# Design review: an antibody Fv against UPF0102 protein ENT14_01950

The target was UPF0102 protein ENT14_01950, from unclassified Spirochaetota.

Target sequence: MNNHQYGNQGEALAKDFIEKQGFTVIEQNFRYGRYGEIDIIGIKDSLLVFFEVKTRHTSSYGNPSYAITYKKKNALRAVATYFLLQNPQYNSKNYTLRFDCITILGQTIEWIQDIVR

Starting Fv: VH: EVQLQESGPSLVKPSQTLSLTCSVTGDSVSNHRYSWIRKFPGNKLEYMGYITPDGSTFYHPSLKSRISITRDTSKNQYYLQLNSVTTEDTATYYCARFPYEYWGQGTSVTVSS VL: DIVLTQSPATLSVTPGDSVSLSCRASQSVDDVLHWYQQKSHESPRLLIKYADQLVSGIPSRFSGSGSGTDFTLSINSVETEDFGMYFCQQSLSAQETFGGGTKLEIK

Structure prediction before any mutation:
Amino acid sequence: MNNHQYGNQGEALAKDFIEKQGFTVIEQNFRYGRYGEIDIIGIKDSLLVFFEVKTRHTSSYGNPSYAITYKKKNALRAVATYFLLQNPQYNSKNYTLRFDCITILGQTIEWIQDIVR
Amino acid sequence: EVQLQESGPSLVKPSQTLSLTCSVTGDSVSNHRYSWIRKFPGNKLEYMGYITPDGSTFYHPSLKSRISITRDTSKNQYYLQLNSVTTEDTATYYCARFPYEYWGQGTSVTVSS
Amino acid sequence: DIVLTQSPATLSVTPGDSVSLSCRASQSVDDVLHWYQQKSHESPRLLIKYADQLVSGIPSRFSGSGSGTDFTLSINSVETEDFGMYFCQQSLSAQETFGGGTKLEIK
Repeated sequence: MNNHQYGNQGEALAKDFIEKQGFTVIEQNFRYGRYGEIDIIGIKDSLLVFFEVKTRHTSSYGNPSYAITYKKKNALRAVATYFLLQNPQYNSKNYTLRFDCITILGQTIEWIQDIVR
Repeated sequence: EVQLQESGPSLVKPSQTLSLTCSVTGDSVSNHRYSWIRKFPGNKLEYMGYITPDGSTFYHPSLKSRISITRDTSKNQYYLQLNSVTTEDTATYYCARFPYEYWGQGTSVTVSS
Repeated sequence: DIVLTQSPATLSVTPGDSVSLSCRASQSVDDVLHWYQQKSHESPRLLIKYADQLVSGIPSRFSGSGSGTDFTLSINSVETEDFGMYFCQQSLSAQETFGGGTKLEIK
């Protein structure tokens, strides 16, 4: 299975997981030009969350845990800022904004909340 | 495969309300941002507004006093309502899904007495 | 609103010619600019997204370039099926706008 197949399968699993947590998914693969994209954007009550989905290969040696780099954090903030320009209706409410990560190894899902401060 | 199809009257009298339906297949209308866009005689395209999966809406400021976009998830449809139409609202109306790779076929609406 | 100005308004060419269509924005739209083709009695067809990303299924003779305020759609060796209207569109903000279009017609 190549990286595209893992990515597509992983995003579908993440979306299902996120919806089961009570979120309404309002965007997928939301791109801000060449600056980057956010994999899933969800809303639950007054919480607006920008999800990064990471799919890992099933290897005993495994990829190192992907720390969210300073550069990646800035890209996520830029894409989120653009999202709010495109969707000003979320500016008119008292939404709490948060960035989370969903990691997937095979069928195992880990939800890491609040990865950007 | 995602398909969108507009339906509604082809002729509306001035001062009346224009009501259009977009029927969606291959996707739930609550899964993506769905928009209305119109094309005037002379090939000018105008973005009108959208509805998001959580039901919130955005309307272009030039239309916000007259426009309403709603949906019915059980019928998998979303709707345009444009109040107090004039002959300047004569256009072809399109429904489209963001990002706009999917468009309906368009429905031609003439506003005339 | 962000005004998109397309030029020329009409471009008359012979099949096989290579052409460039211009779109200028009244203020920067970064690279959040898209190109559409619309033939008579058809819906708009997305060709290029984010200035230079060719949409899957669109022939490789189409390409896009630019950022900020100046954008170009290029068609290398125009084919008879390419005649029609071409629109640019910005989606930087919720107040999305379209250019006035360029008509590509047979000479």

All structures and outcomes here were computed predictions, not measurements, and real binding may differ.

## VH CDR2 and the VL loops

Round 1 tested VH T52S + VL S91D on the starting baseline (numbering is sequential along each chain, and residues without VH or VL are the target's). VH Thr52 had hydrogen-bonded to Tyr90, and the VL Ser91 backbone to Tyr82 and Gln86. Binding was expected to increase, and the variant became the baseline.

VH Ser52 bonded to Gln89 instead. VL Asp91 kept the backbone bonds and added side-chain bonds to both partners, while VL Glu96 lost its bond to Gln86. A carboxylate accepts hydrogen bonds well from hydroxyls and amides, which may explain the gain, though neither substitution was tested alone.

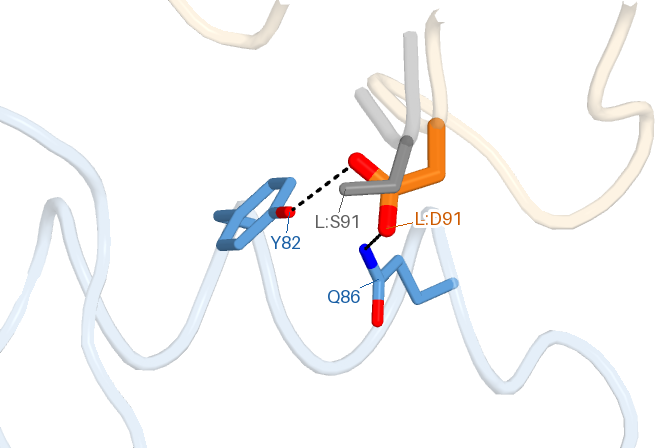
VL S91D beside target Tyr82 and Gln86, with the old side chain gray, the new one orange and target residues blue. Only one of the repeated predictions is pictured each time, with dashes for its possible hydrogen bonds; only those that persist from model to model count as bonds in the text.

Round 2 tried VH S56N + VL S93L. VH Ser56 had hydrogen-bonded to Gln89 and Tyr90, and VL Ser93 had rested against Leu85. With both substitutions in place, predicted binding was far weaker than the baseline's. No reliable complex emerged, so disturbed hydrogen bonds or crowding near Leu85 remained guesses.

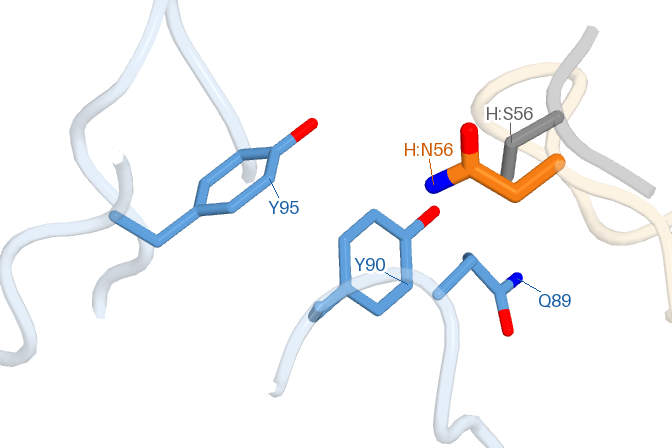
VL and VH overlaid on the baseline pose, in a close-up of VH S56N with target Gln89, Tyr90 and Tyr95.

Round 3 introduced VL Y50R + VL L92Q. VL Tyr50 had lain against Arg31 and Gly33, bonding to the Arg31 backbone, and VL Leu92 had contacted Tyr82. The predicted advantage went heavily to the baseline. The variant could not be placed with confidence, possibly because the new arginine and Arg31 repelled each other.

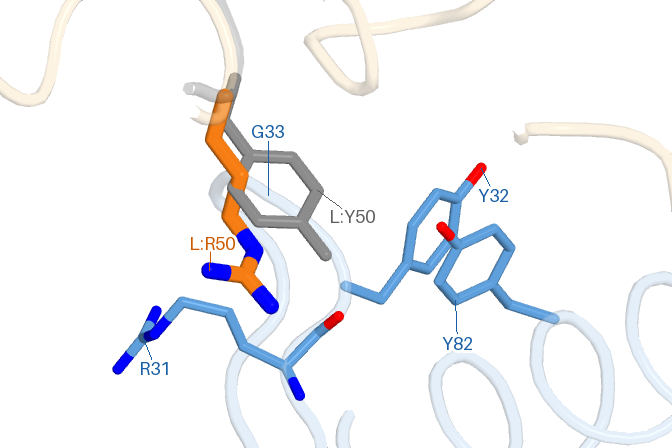
VL Y50R overlaid on the baseline pose, near target Arg31, Tyr32 and Gly33.

Round 4 made VH P53V + VH D54N. Both old residues had touched Ile26, and VH Asp54 had also met Ile43 and hydrogen-bonded to Tyr90. The modelled association seemed to deteriorate sharply, leaving no dependable structure. The loop may have needed proline's rigidity, aspartate's charge or both.

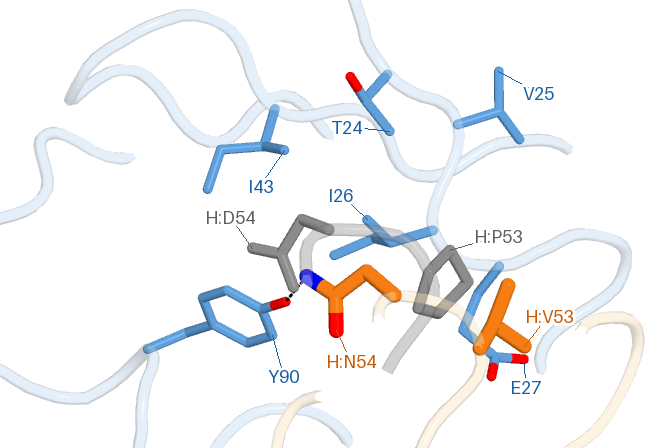
VH P53V + VH D54N near target Ile26, Ile43 and Tyr90.

Round 5 tested VH D54G + VL D30S. VH Asp54 had contacted Ile26, Ile43 and Tyr90, while VL Asp30 had hydrogen-bonded to Tyr32. The pair seemed to diminish predicted affinity greatly. The new contacts were uncertain, but glycine has no side chain to offer Tyr90 and might have loosened the loop.

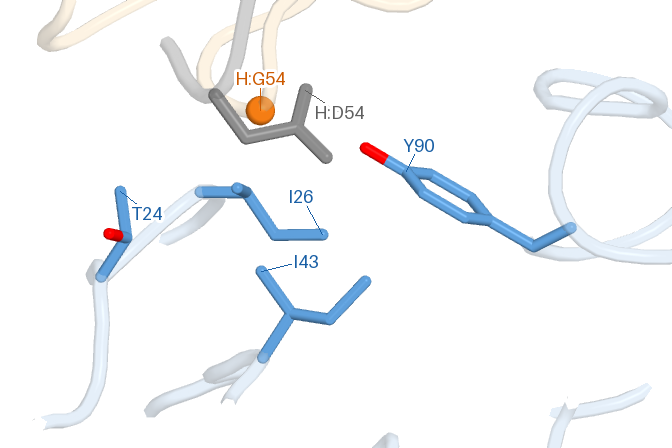
VH D54G overlaid on the baseline pose, near target Ile26, Ile43 and Tyr90.

Round 6 tried VL Y50S + VL S93T, replacing the ring against Arg31 and Gly33 and the serine against Leu85. The variant was predicted to perform like the baseline and was not adopted. VL Ser50 made no lasting contact, and VL Thr93 only grazed Leu85 and Gln86. The tyrosine therefore looked dispensable, despite its contacts.

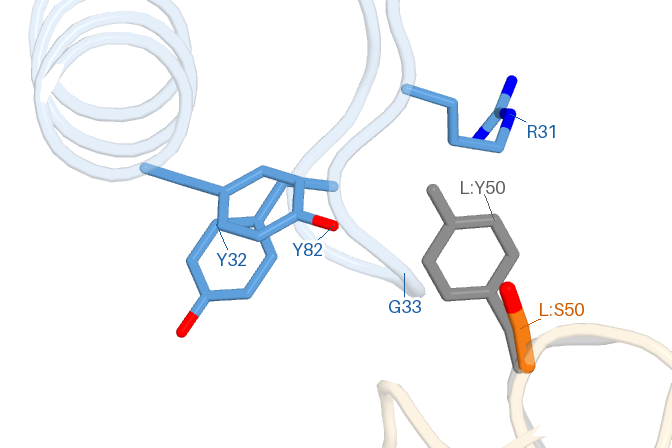
VL Y50S near target Arg31, Tyr32 and Gly33.

## Around the target's Tyr82 to Tyr90 stretch

Round 7 combined VH F58Y + VL D91S. VH Phe58 had leaned on Pro88, and VL Asp91 had bonded to Tyr82 and Gln86. Binding was expected to decrease relative to the baseline. VH Tyr58 still met Pro88, but VL Ser91 kept only the backbone bonds, and VL Ser93 lost its packing against Leu85. Losing the carboxylate's bonds was a plausible cause.

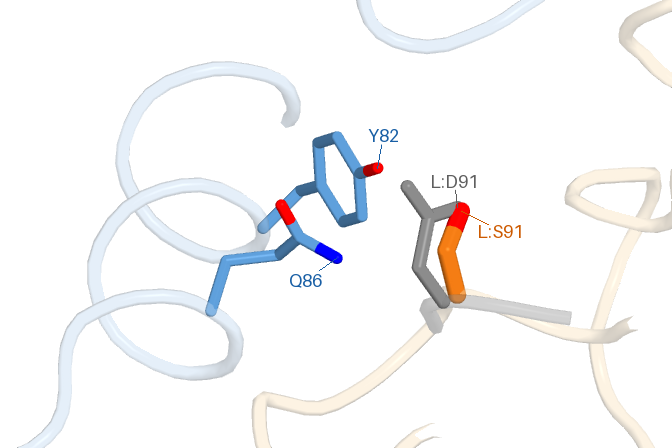
VL D91S beside target Tyr82 and Gln86.

Round 8 introduced VH R33N + VL Q53H. VH Arg33 had formed a salt bridge with Glu27 and hydrogen bonds with Gln86, whereas VL Gln53 had only brushed Arg31 and Gly33. With these in place, computed binding was much weaker than the baseline's. No trustworthy arrangement emerged, perhaps because short, neutral asparagine could not link Glu27 and Gln86.

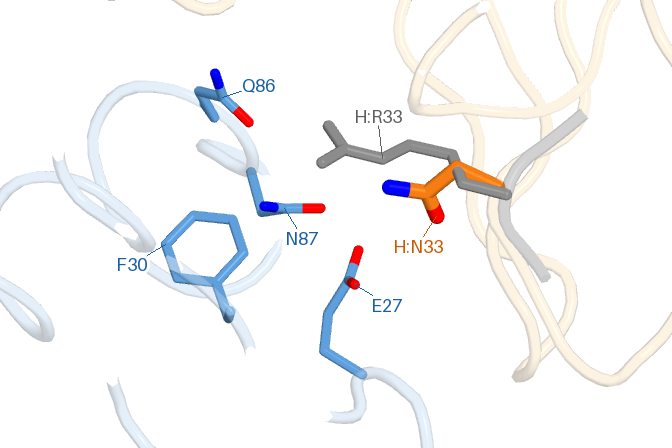
VH R33N overlaid on the baseline pose, near target Glu27, Phe30 and Gln86.

Round 9 made VH S56Y + VH F58Y, where the serine had bonded to Gln89 and Tyr90 and the phenylalanine had met Pro88. The predicted advantage lay with the baseline. The tyrosines lay against Gln89 and Pro88, but the serine's bonds disappeared, as did the VH Ser52 bond to Gln89 and the VH Asp54 packing against Tyr90. A bulky ring at VH 56 probably disrupted this compact polar network.

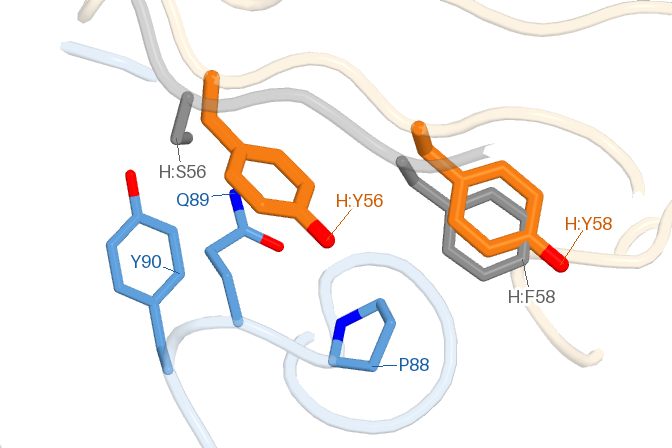
VH S56Y + VH F58Y beside target Pro88, Gln89 and Tyr90.

Round 10 tested VL D91S + VL L92V. The aspartate had bonded to Tyr82 and Gln86, and the leucine had rested on Tyr82. The modelled association seemed to deteriorate. VL Ser91 again made only backbone bonds, and the shorter VL Val92 scarcely reached Tyr82, Leu85 and Gln86. Either could have loosened the hold on this helix.

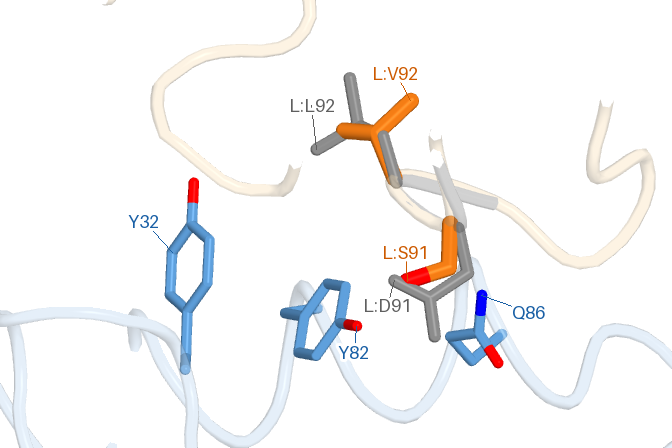
VL D91S + VL L92V near target Tyr32, Tyr82 and Gln86.

## The Ile26 and Arg31 patches and their neighbors

Round 11 tried VH P53S + VL S93K, at positions that had touched Ile26 and Leu85 respectively. Predicted affinity seemed to fall steeply, and the binder's placement was unresolved. Loss of the proline, as in round 4, or a long side chain at VL 93, as in round 2, may have been responsible.

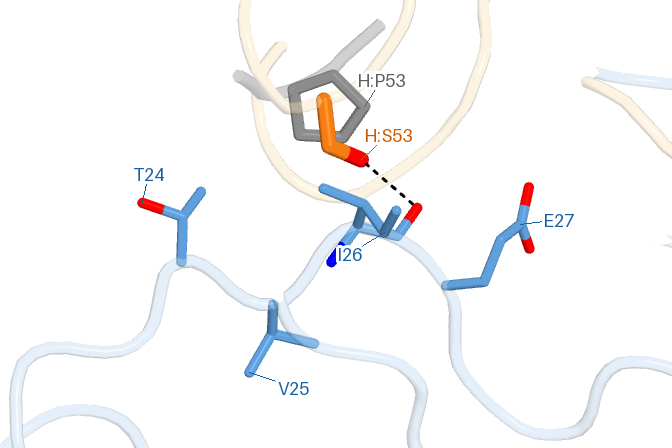
VH P53S near target Thr24, Val25, Ile26 and Glu27.

Round 12 combined VL D30N + VL Q53E. The aspartate had bonded to Tyr32, and the glutamine had skimmed Arg31 and Gly33. This binder was predicted to outperform the baseline and replaced it. VL Asn30 kept the Tyr32 bond, while VL Glu53 formed a salt bridge with Arg31. That new charge pair was the likelier source of the gain.

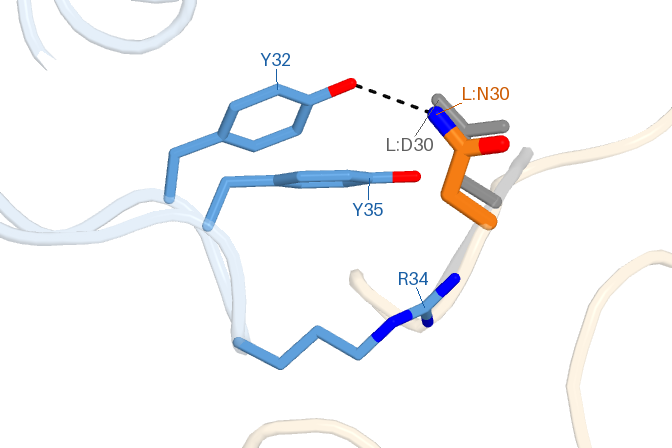
VL D30N near target Tyr32, Arg34 and Tyr35.

## Position 50 in VH and VL

Round 13 introduced VH Y50T + VH P53G. VH Tyr50 had hydrogen-bonded to Asn87, Gln89 and the Gln86 backbone, and VH Pro53 had sat against Ile26. Binding was expected to decrease. VH Thr50 had no stable contact, VH Gly53 hardly met Ile26, and VH Arg33 traded its Gln86 backbone bond for contact with Asn87. Threonine was probably too short to stand in for tyrosine.

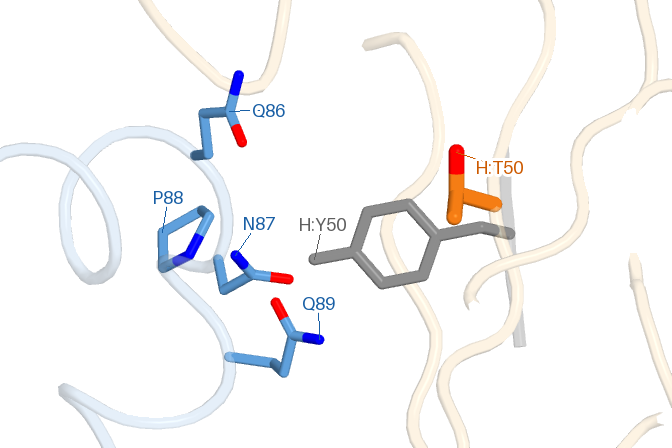
VH Y50T near target Gln86, Asn87, Pro88 and Gln89.

Round 14 made VH Y50F + VL L92V. VH Tyr50 had held those same three bonds, while VL Leu92 by then only brushed Tyr32, Tyr82, Leu85 and Gln86. With the pair in place, predicted binding was weaker than the baseline's. VH Phe50 lay against Gln89 without hydrogen bonds, and VL Val92 made only faint contact. VH Arg33 also lost its salt bridge, and VL Asp91 its side-chain bond to Tyr82. The missing hydroxyl plausibly mattered, although the valine may have contributed.

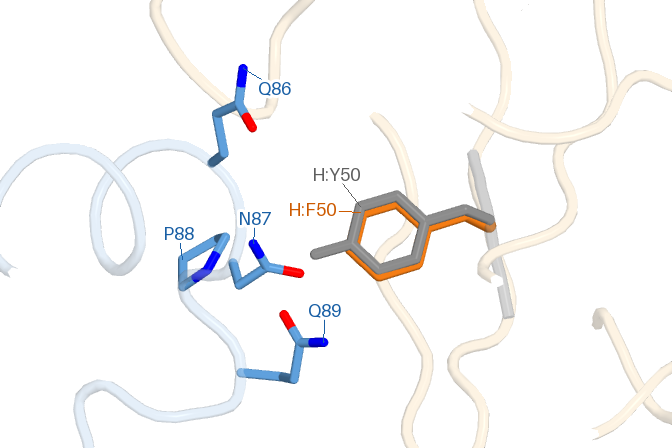
VH Y50F near target Gln86, Asn87, Pro88 and Gln89.

Round 15 tested VL N30P + VL Y50F. The asparagine had bonded to Tyr32, and the tyrosine to the Arg31 backbone. The predicted advantage went to the variant, which became the baseline. VL Pro30 settled against Tyr35, and VL Phe50 kept the ring contacts with Arg31 and Gly33. Both old bonds vanished, along with the VH Arg33 bond to the Gln86 backbone. Nonpolar packing and a stiffer loop may have outweighed those losses.

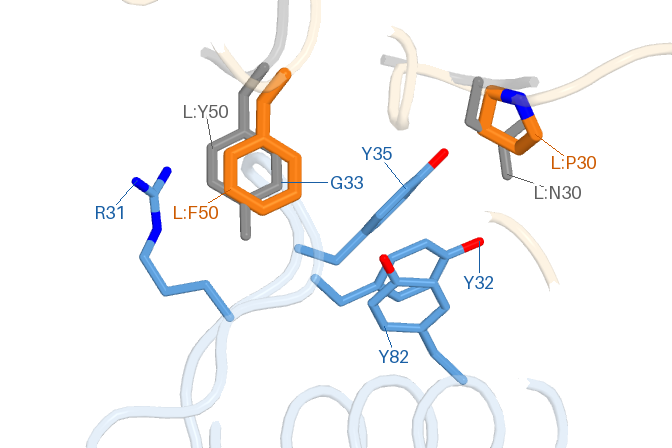
VL N30P + VL Y50F near target Arg31, Tyr32, Gly33 and Tyr35.

## The target strands from Ile26 to Tyr32

Round 16 tried VH R33H + VL V32M. VH Arg33 had engaged Glu27 and Gln86, and VL Val32 had nestled against Tyr32 and Tyr82. The modelled association seemed to deteriorate severely, with no credible complex to inspect. Mostly neutral histidine may have forfeited the salt bridge, or methionine may have crowded the tyrosines.

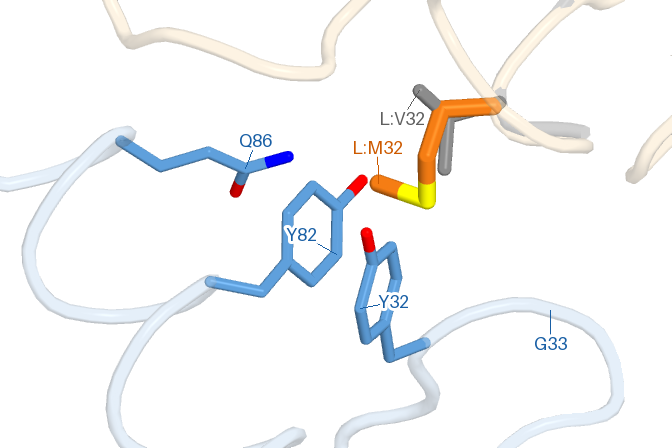
VL V32M overlaid on the baseline pose, near target Tyr32, Tyr82 and Gln86.

Round 17 combined VH R33P + VH P53L, replacing the arginine that held Glu27 and Gln86 and the proline on Ile26. The substitutions seemed to diminish computed affinity greatly. No binding mode was well defined, but proline could supply neither of arginine's polar contacts, and both loops may have changed shape.

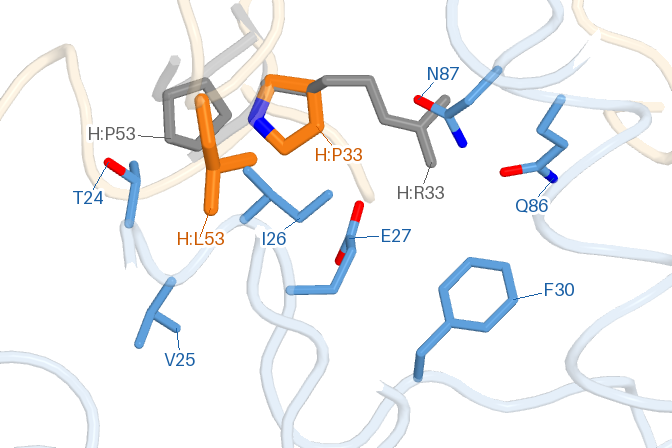
VH R33P + VH P53L overlaid on the baseline pose, near target Ile26, Glu27 and Gln86.

Round 18 introduced VH D54E + VH F98P. VH Asp54 had contacted Ile26, Ile43 and Tyr90, and VH Phe98, in CDR3, had rested on Phe30. This binder was predicted to underperform the baseline. VH Glu54 kept Ile26 and the Tyr90 bond but lost Ile43, and VH Pro98 made no consistent contact.

Elsewhere, VH Arg33 exchanged its salt bridge for a Gln86 backbone bond, VH Tyr50 stopped packing against Gln89, VH Ser56 lost its Tyr90 bond, and VL Phe50 gained contact with Tyr32. The longer acid or the missing ring may have shifted the whole interface.

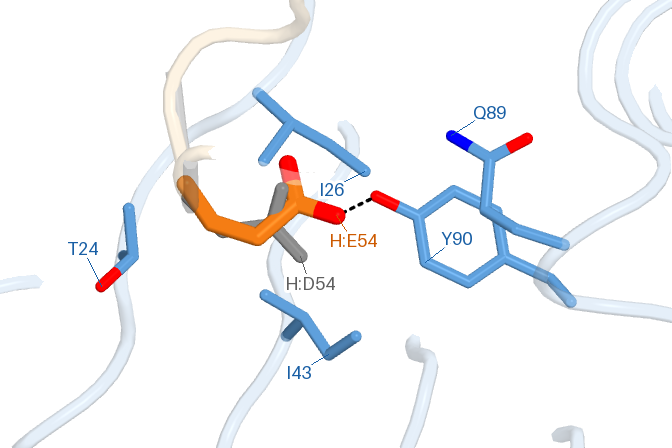
VH D54E near target Ile26, Ile43, Gln89 and Tyr90.

## The interface as a whole

The best design came from round 15 and differed from the start by VH T52S + VL D30P + VL Y50F + VL Q53E + VL S91D. It was predicted to bind far better than the starting Fv, with a confidently modelled interface.

Final Fv: VH: EVQLQESGPSLVKPSQTLSLTCSVTGDSVSNHRYSWIRKFPGNKLEYMGYISPDGSTFYHPSLKSRISITRDTSKNQYYLQLNSVTTEDTATYYCARFPYEYWGQGTSVTVSS VL: DIVLTQSPATLSVTPGDSVSLSCRASQSVPDVLHWYQQKSHESPRLLIKFADELVSGIPSRFSGSGSGTDFTLSINSVETEDFGMYFCQQDLSAQETFGGGTKLEIK

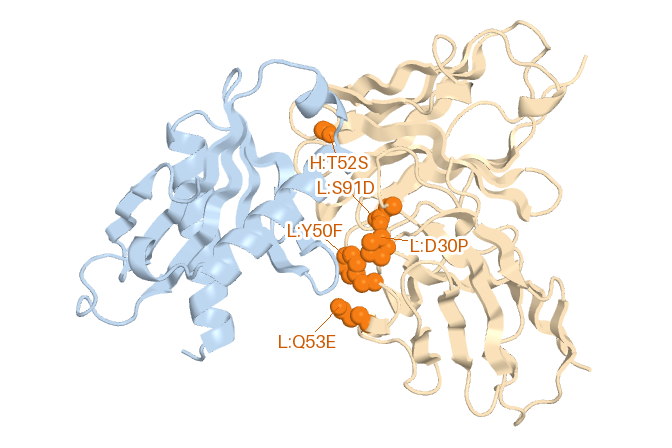
The final complex, with the target pale blue, the binder pale orange and side chains that differ from the start as orange spheres.

Substitutions always came in pairs, so individual preferences remained inferences. Along Tyr82 to Tyr90, the predictions favored hydrogen-bonding side chains: aspartate at VL 91, tyrosine at VH 50 and a small serine at VH 56. They also favored arginine at VH 33 to span Glu27 and Gln86, and VH Pro53 with VH Asp54 over Ile26.

Around Arg31 to Tyr35, they favored an acid at VL 53 and nonpolar packing from VL Pro30, VL Val32 and VL Phe50, although serine appeared tolerable at VL 50. The rings of VH Phe58 and VH Phe98 covered Pro88 and Phe30.

The predictions argued against replacing VH Arg33, VH Tyr50, VH Pro53 or VH Asp54, enlarging VH Ser56, or removing the VL 91 carboxylate. They also cautioned against long side chains at VL 93 and, more tentatively, against replacing VL Leu92 or adding positive charge beside Arg31, where VL Lys49 already sat close.